# Fitting a nanobody to a YopX domain protein

A tryptophan sits on a strand of the target, the only one in a site that mixes nonpolar side chains with glutamates and lysines. The target is a YopX protein domain-containing protein from Clostridium botulinum, and the binder is a nanobody. Every structure and outcome here is computed by a model, not measured.

Target sequence: MRKIKFRAWDKIDEKIREVTLIDFEYKKVKLLNDYTDESYLRNFEEVILLEYTGLKDVNNKEFYEGDILHIEIKDKKIKNKIIASSNEVVEHKGYKFGVVWGGHRDFIGLDGFYNTTFKVIGNVYEDSKLLQEG

Starting nanobody: QVQLQESGGGLVQAGGSLRLSCAASGITIDNGILAWYRQTPGKQRERIAIISFGGSTSYVDSVKGRFTISRDDAKNTMYLQMNSLIPEDTAVYYCNLLNTYEGSLRGFWGRGTQVTVSS

This is the structural model for those sequences.
């Protein structure tokens, strides 16, 4: 079983927060403001839960649904040659975390990439303009 | 069943304008990220405009100042106002919604609408 954890888009404060507790009985989420180290509660309808993928980027940073990855595919033969790159959002579809990739915009599971690095550069709720820069 | 439906495409003279609409059903656009893409034959589908749920917009350079993306969450519809059209804008235009659906963040596509700009 992979580590189960979440972040949340807090619709009220308009910030991504760490989730420390989900209360299904009372439909509450406990969020941590990591700048102030203070916890607070939100109702389920006041947040968007974003699941941990179980994966880490090239800098060993854990990444989640809604994160924006800078993705670089490297050449098999020519060391360090980048043959394709793009900024894409992590989605969750068909039991897989993945991105929409390529000229046909097909969903590709993260496990379907080879010779590839992922780097977290932001998230879609705070940084959507980064999708135009890839 | 989720469906995005584009409308407003067609034939227009260079220098003219069109307004594209994308109506969503089976899913709300509230809290979603919306985008327009376009594709010409033999080329990659290009993301040309994005609007966040908070109304922030971003555009590729080739359409900045001529195209305006907007959203009307109450009507569950987004728009692309296309002004000062040039023949290079000829493409199939697709709307895209990224939102949570059944507990998961995922994207949805419209079927596309043809825009043809004649010189």
């Amino acid at each position: 079983m992979r580590k189960i954890k979440f972040r949340a888009w807090d619709k009220i404060d308009e910030k991504i927060r760490e989730v420390t507790l989900i209360d299904f009985e009372y439909k509450k989420v406990k969020l941590l403001n990591d700048y102030t180290d203070e916890s607070y509660l939100r109702n389920f309808e006041e947040v968007i839960l974003l699941e941990y993928t179980g994966l880490k980027d090239v800098n060993n940073k854990e990444f989640y649904e809604g994160d924006i990855l800078h993705i670089e595919i490297k050449d098999k033969k020519i060391k360090n040659k980048i043959i394709a790159s793009s900024n894409e959002v992590v989605e969750h579809k068909g039991y897989k975390f993945g991105v929409v990739w390529g000229g046909h915009r097909d969903f590709i599971g993260l496990d379907g990439f080879y010779n590839t690095t992922f780097k977290v550069i932001g998230n879609v709720y705070e940084d959507s303009k980064l999708l135009q820069e890839g | 069943q989720v469906q995005l439906q584009e409308s407003g495409g067609g034939l227009v003279q260079a220098g003219g304008s069109l307004r594209l609409s994308c109506a969503a059903s089976g899913i709300t656009i509230d809290n979603g990220i919306l985008a327009w893409y376009r594709q010409t034959p033999g080329k990659q589908r290009e993301r040309i405009a994005i609007i966040s749920f908070g109304g922030s917009t971003s555009y590729v350079d080739s359409v900045k100042g001529r195209f305006t993306i907007s959203r009307d969450d109450a009507k569950n519809t987004m728009y692309l106002q296309m002004n000062s059209l040039i023949p290079e804008d000829t493409a199939v235009y697709y709307c895209n919604l990224l939102n949570t659906y059944e507990g998961s963040l995922r994207g949805f596509w419209g079927r596309g609408t043809q825009v043809t700009v004649s010189s």

Numbering runs sequentially along each chain, with no antibody scheme. All three binding loops, CDR1 to CDR3, meet the target at the start, as does part of the framework. Each mutant is made from the best design so far and compared with it.

## G54K

The binder's G54, in CDR2, has no stable contact with the target. What does a lysine do here?

The mutant ranks higher, and G54K is kept. K54 lies against the target's E14 and forms a salt bridge, while binder S58 loses a backbone hydrogen bond to target Q132. The charge pair may explain the gain, though replacing a flexible glycine could also help.

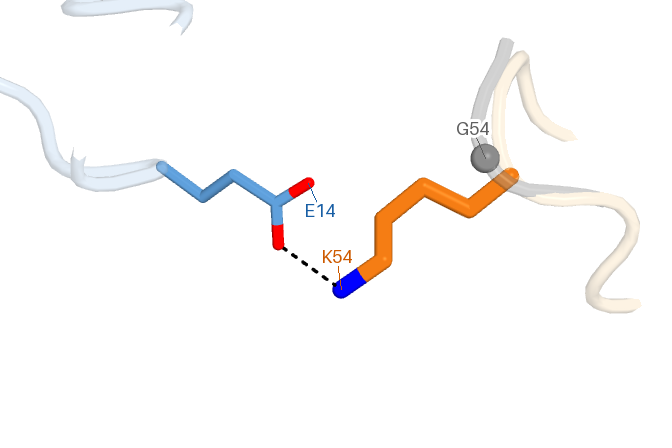
G54K beside target E14, with the old side chain gray, the new one orange and target residues blue. Dashes in these pictures mark polar contacts in a single prediction; only those that persist from model to model count as bonds in the text.

## L105I

In CDR3, binder L105 rests against target E65, and its backbone hydrogen-bonds to E65 and H92. How does its isomer, isoleucine, compare?

Predicted affinity is lower, so leucine stays. I105 keeps those interactions and even adds contact with target L50 and Y125. The contacts do not explain the loss; branching next to the backbone may suit the loop less well.

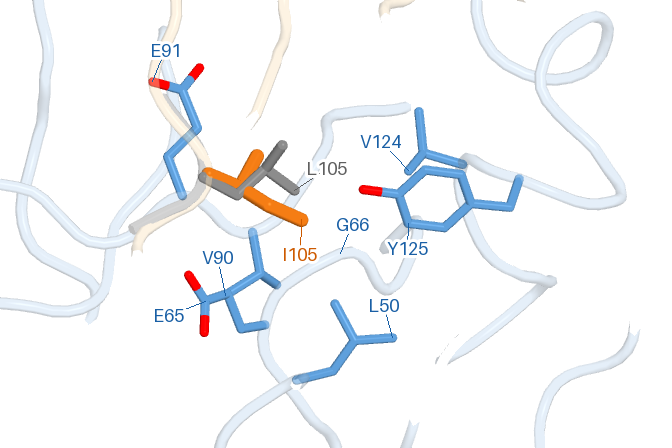
L105I among target L50, E65 and Y125.

## R106E

The binder's R106, also in CDR3, lies against the target's K93, positive beside positive. What follows from reversing its charge?

The ranking is about level, and arginine remains. E106 only grazes target E91, H92 and K93, and binder L98 loses contact with target V124. No salt bridge appears, so any relief from repulsion may be offset by lost packing.

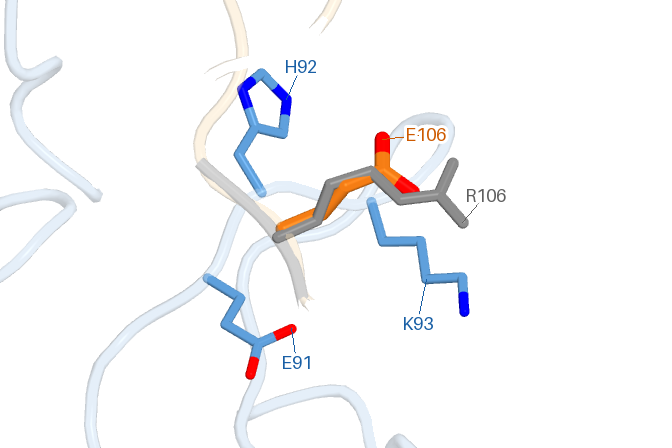
R106E near target E91, H92 and K93.

## L105V

Return to binder L105, which meets target E65 and H92. What if it shrinks to valine?

This mutant comes out behind in the prediction and is dropped. The backbone bonds and E65 contact survive, leaving no obvious cause. Valine shares isoleucine's branch at the beta carbon, which suggests that leucine's shape matters beyond its being nonpolar.

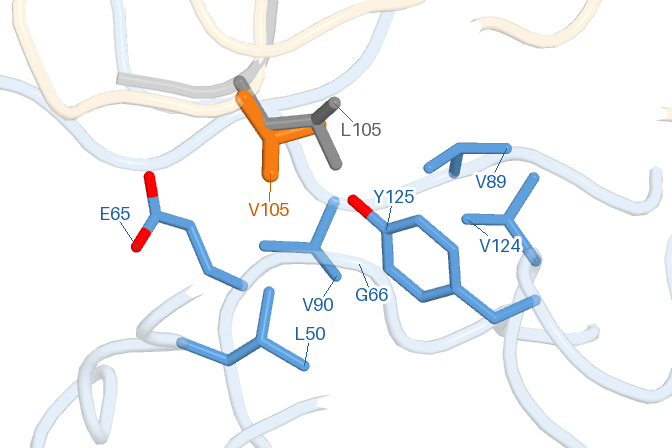
L105V with target E65, V89, V90 and Y125.

## L105K

Lysine is long, unbranched and positive, and binder L105 touches the target's negative E65. How does that exchange fare?

It ranks far lower, and leucine is retained. The model cannot place the mutant reliably, so there are no contacts to interpret. Nonpolar target residues such as L50 and V90 lie nearby, and burying a charge among them is probably costly.

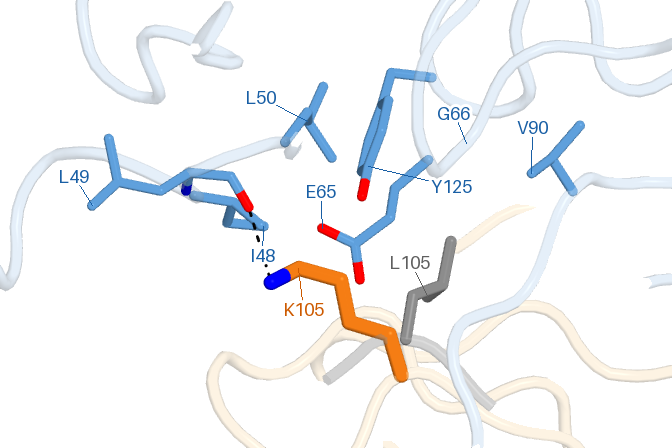
L105K near target L50, E65, V90 and Y125.

## F53V

The binder's F53, in CDR2, sits against the target's aromatic W9 and Y125. What happens when its ring gives way to valine?

Predicted affinity is higher, and F53V joins G54K in the best design so far. V53 still touches both rings, and binder I33 now reaches Y125, although binder K54 loses its salt bridge to E14. A smaller side chain may let the neighboring loops settle more comfortably.

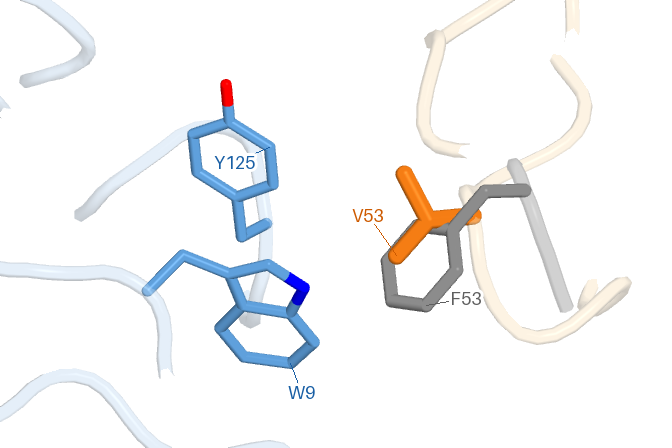
F53V beside target W9 and Y125.

## I33L, K54Y, Y59F and L98F

Binder I33 in CDR1 touches target V124 and Y125. In CDR2, K54 touches E14 and Y59 skims Q132, while L98 in CDR3 meets V89, E91 and V124. What comes of leucine at 33, tyrosine at 54 and phenylalanine at both 59 and 98?

The combination comes out far behind in the prediction and is discarded. L33 trades target Y125 for S128, Y54 adds W9, F59 still skims Q132, and F98 loses V124. Binder S58 regains its bond to Q132, but V53 leaves both target rings. Extra bulk may disturb the fit, though no single change can be blamed from this mutant.

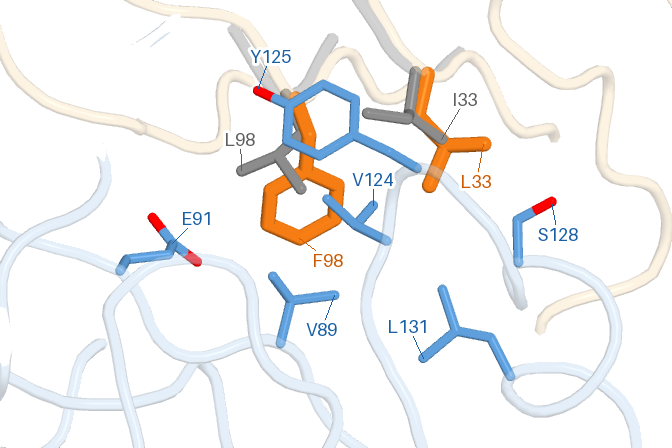
L98F and I33L with target V89, E91, V124, Y125 and S128.

## N31H

In CDR1, binder N31 leans on target K11. Does a histidine ring make a difference?

Predicted affinity is essentially unchanged, and the change is not adopted. H31 keeps the K11 contact, and binder K54 picks up target W9. Histidine seems to do much the same job as asparagine in this setting.

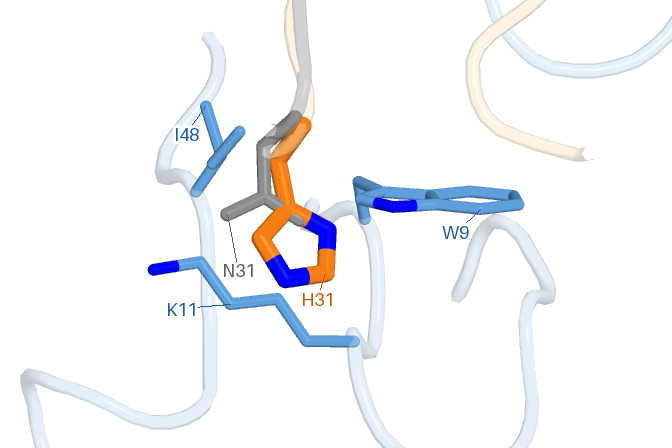
N31H near target W9, K11 and I48.

## R106Q

Binder R106 still lies against the like-charged target K93. What about a neutral glutamine?

The two rank about equally, so arginine stays. Q106 makes only glancing contact with the target. Binder G107 gains a backbone hydrogen bond to K93, and binder S104 shifts its bond to the backbone of target H92. These small trades apparently cancel.

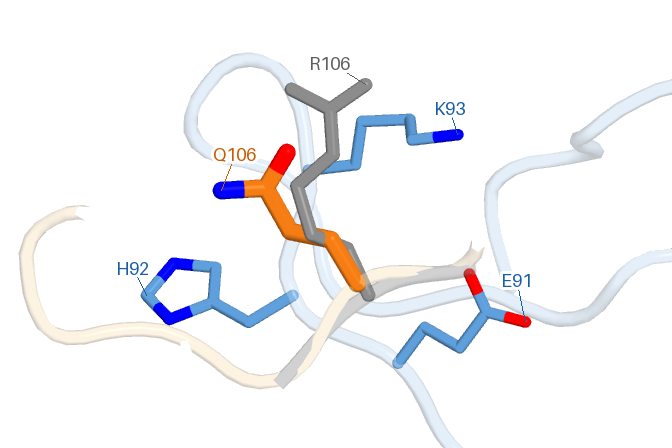
R106Q alongside target E91, H92 and K93.

## I33S, S52G, V53D and S58D

Binder I33 and V53 together cover target V124, Y125 and W9. In CDR2, S52 brushes target S128, and S58 meets K129 and Q132. What if 33 becomes serine, 52 glycine, and 53 and 58 aspartate?

Predicted affinity is far lower, and none is kept. No dependable binding arrangement emerges. Replacing nonpolar contacts with polar or charged groups, which prefer water, is a plausible cause, but the individual effects cannot be separated.

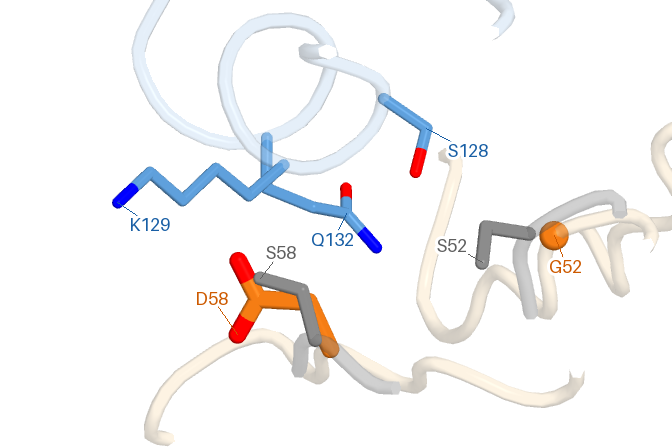
S58D and S52G near target S128, K129 and Q132.

## L98F

Binder L98 sits among target V89, E91 and V124. How does phenylalanine do there on its own?

The mutant ranks far lower and is set aside. F98 keeps V89 and E91 but loses V124. Elsewhere, binder V53 leaves target W9, and framework R45 loses its backbone bond to target G103. The ring probably displaces the whole binder, and this change alone could account for the earlier loss with L98F.

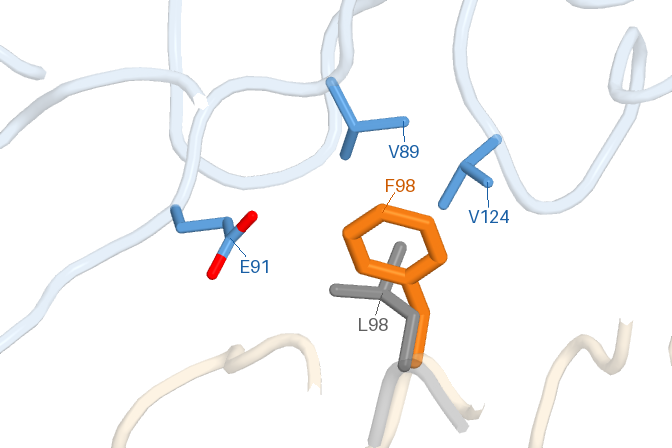
L98F among target V89, E91 and V124.

## I33Q, L98A, S104V and L105I

Binder I33 and L98 share target V124, S104 in CDR3 hydrogen-bonds to target H92, and L105 meets E65 and H92. How do glutamine, alanine, valine and isoleucine, respectively, serve in their places?

They come out far behind in the prediction and are not carried forward. The modelled complex is too uncertain to read. L105I ranks lower even alone, and losing nonpolar surface and the serine hydroxyl may add to that cost.

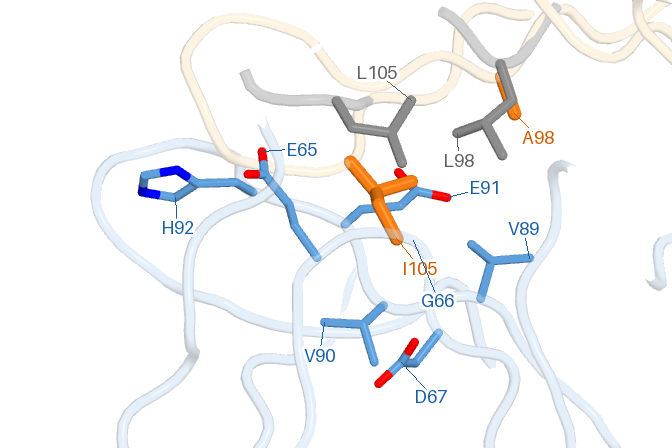
L105I and L98A, laid onto the earlier design's pose, with target E65, V89, E91 and H92.

## N31H, T100A, R106Q and G107T

Binder N31 touches target K11. In CDR3, T100 grazes target I48, R106 lies against K93, and the backbone of G107 bonds to E91. What results from histidine at 31, alanine at 100, glutamine at 106 and threonine at 107?

This mutant comes out ahead in the prediction, and all four changes are kept. H31 adds a hydrogen bond to target W9, A100 settles against I48, and Q106 eases away from K93. T107 keeps the backbone bond, adds a side-chain bond to E91 and touches target V100. Since N31H and R106Q are each neutral alone, the gain may come from T100A, G107T or the changes acting together.

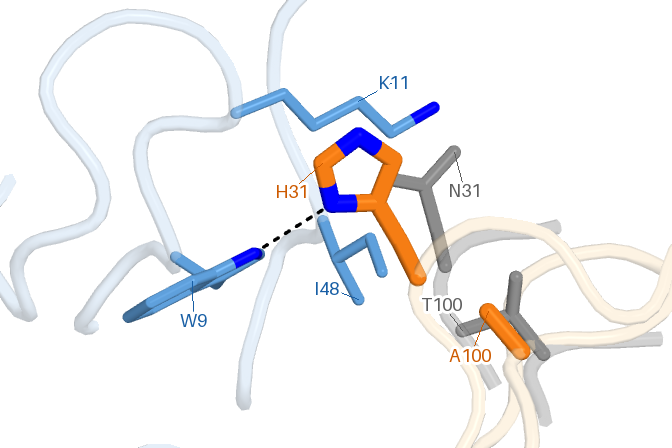
N31H and T100A with target W9, K11 and I48.

## K54S

Binder K54 still touches target E14. What does shortening it to serine do?

The ranking hardly moves, and lysine stays. S54 has no lasting target contact. With the salt bridge already absent since F53V, the remaining contact with E14 seems to be worth little.

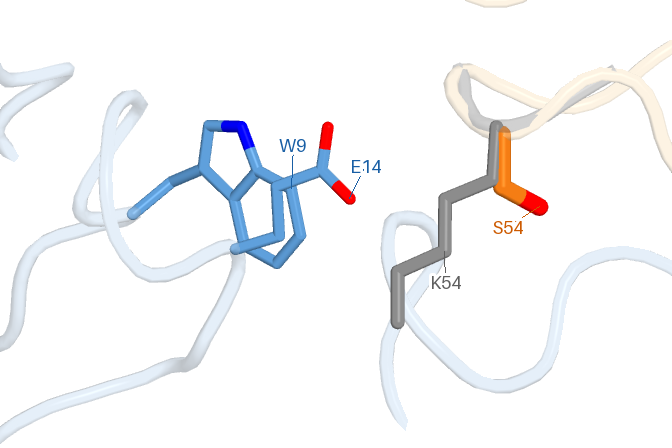
K54S near target W9 and E14.

## L105K in the altered CDR3

Binder L105 has new neighbors but still meets target E65 and H92. How does lysine fare in this setting?

Predicted affinity is again far lower, so leucine remains. Once more the model finds no trustworthy placement. The same result in two backgrounds suggests that the position itself is a poor home for lysine.

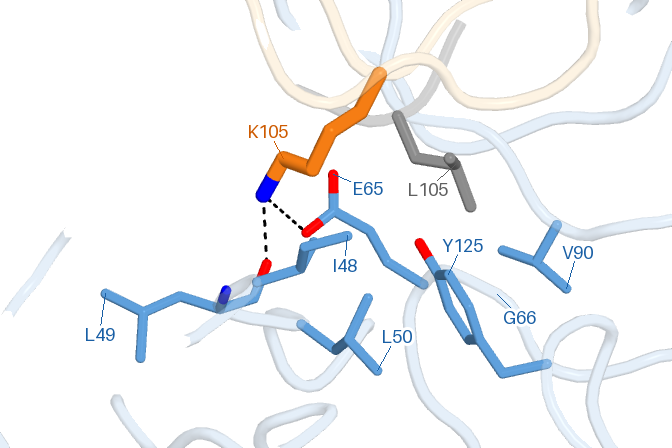
L105K with target I48, L50, E65 and Y125.

## I33V

Binder I33 spans target V124 and Y125. What is the effect of trimming it by one carbon?

The mutant comes out about even in the prediction, and isoleucine is retained. V33 holds V124 but no longer reaches Y125, so that extra contact appears dispensable.

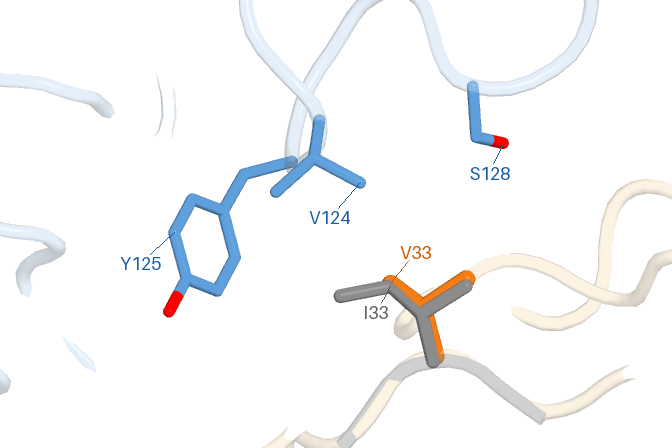
I33V beside target V124, Y125 and S128.

## I50V

The binder's I50, in CDR2, rests on L131 and Q132 in a target helix. What does the same trim do here?

Predicted affinity stays about the same, and the change is passed over. V50 keeps Q132 and loses L131, while framework R47 gains a hydrogen bond to the backbone of target N87. The effects may be small or may balance.

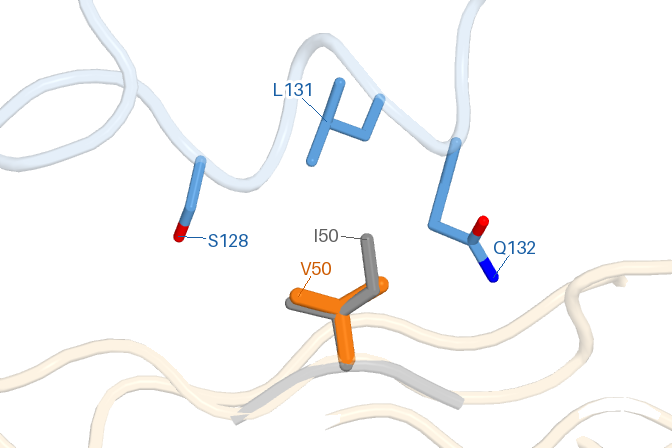
I50V near target S128, L131 and Q132.

## H31N, K54G, Q106R and T107G

Binder H31 meets target W9 and K11, K54 touches E14, Q106 skims E91 through K93, and T107 engages E91 and V100. What if all four return to their starting residues?

The mutant ranks lower and is dropped. The side-chain hydrogen bonds to W9 and E91 vanish, as do the E14 and V100 contacts, and R106 again puts positive charge near K93. The four replaced residues thus appear useful as a group, though their shares are unresolved.

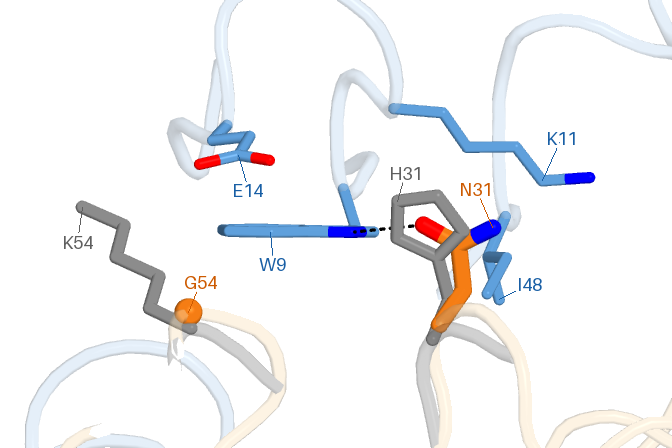
H31N and K54G with target W9, K11, E14 and I48.

## What this target wants

The best design overall carries N31H, F53V, G54K, T100A, R106Q and G107T. It ranks far higher than the start, and its interface is predicted with confidence.

Final nanobody: QVQLQESGGGLVQAGGSLRLSCAASGITIDHGILAWYRQTPGKQRERIAIISVKGSTSYVDSVKGRFTISRDDAKNTMYLQMNSLIPEDTAVYYCNLLNAYEGSLQTFWGRGTQVTVSS

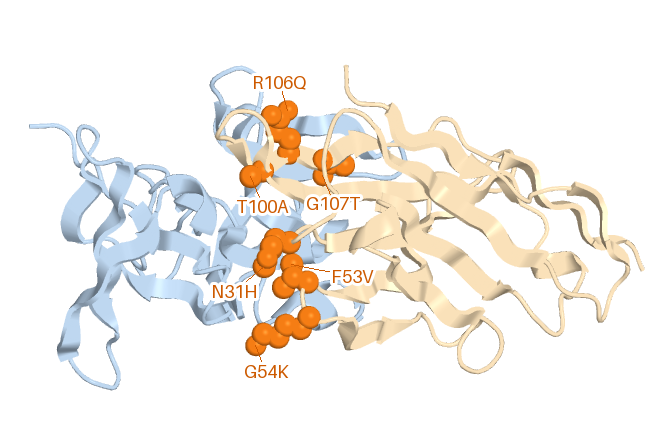
The final complex, with the target pale blue, the binder pale orange and side chains that differ from the start as orange spheres.

The predictions favor leucine at two CDR3 positions. Binder L98 fits against target V89, E91 and V124, while L105 lies against E65 and bonds through its backbone to E65 and H92. Around them, the favored design has small hydroxyl side chains, S104 and T107, bonding to target H92 and E91, and A100 against target I48, though none of these is tested alone.

Across the target's W9, V124 and Y125, the predictions favor compact nonpolar residues: valine over phenylalanine at binder 53, and isoleucine or valine at 33. Either also serves at binder 50, against the helix. The unchanged framework adds Y37 and W109 against target R105, and a salt bridge from R47 to target E88. Binder positions 31, 54 and 106 are more tolerant, each accepting more than one polar side chain.

The changes to avoid, by these predictions, are phenylalanine at binder 98, lysine or beta-branched residues at 105, and combinations that make the nonpolar contacts polar.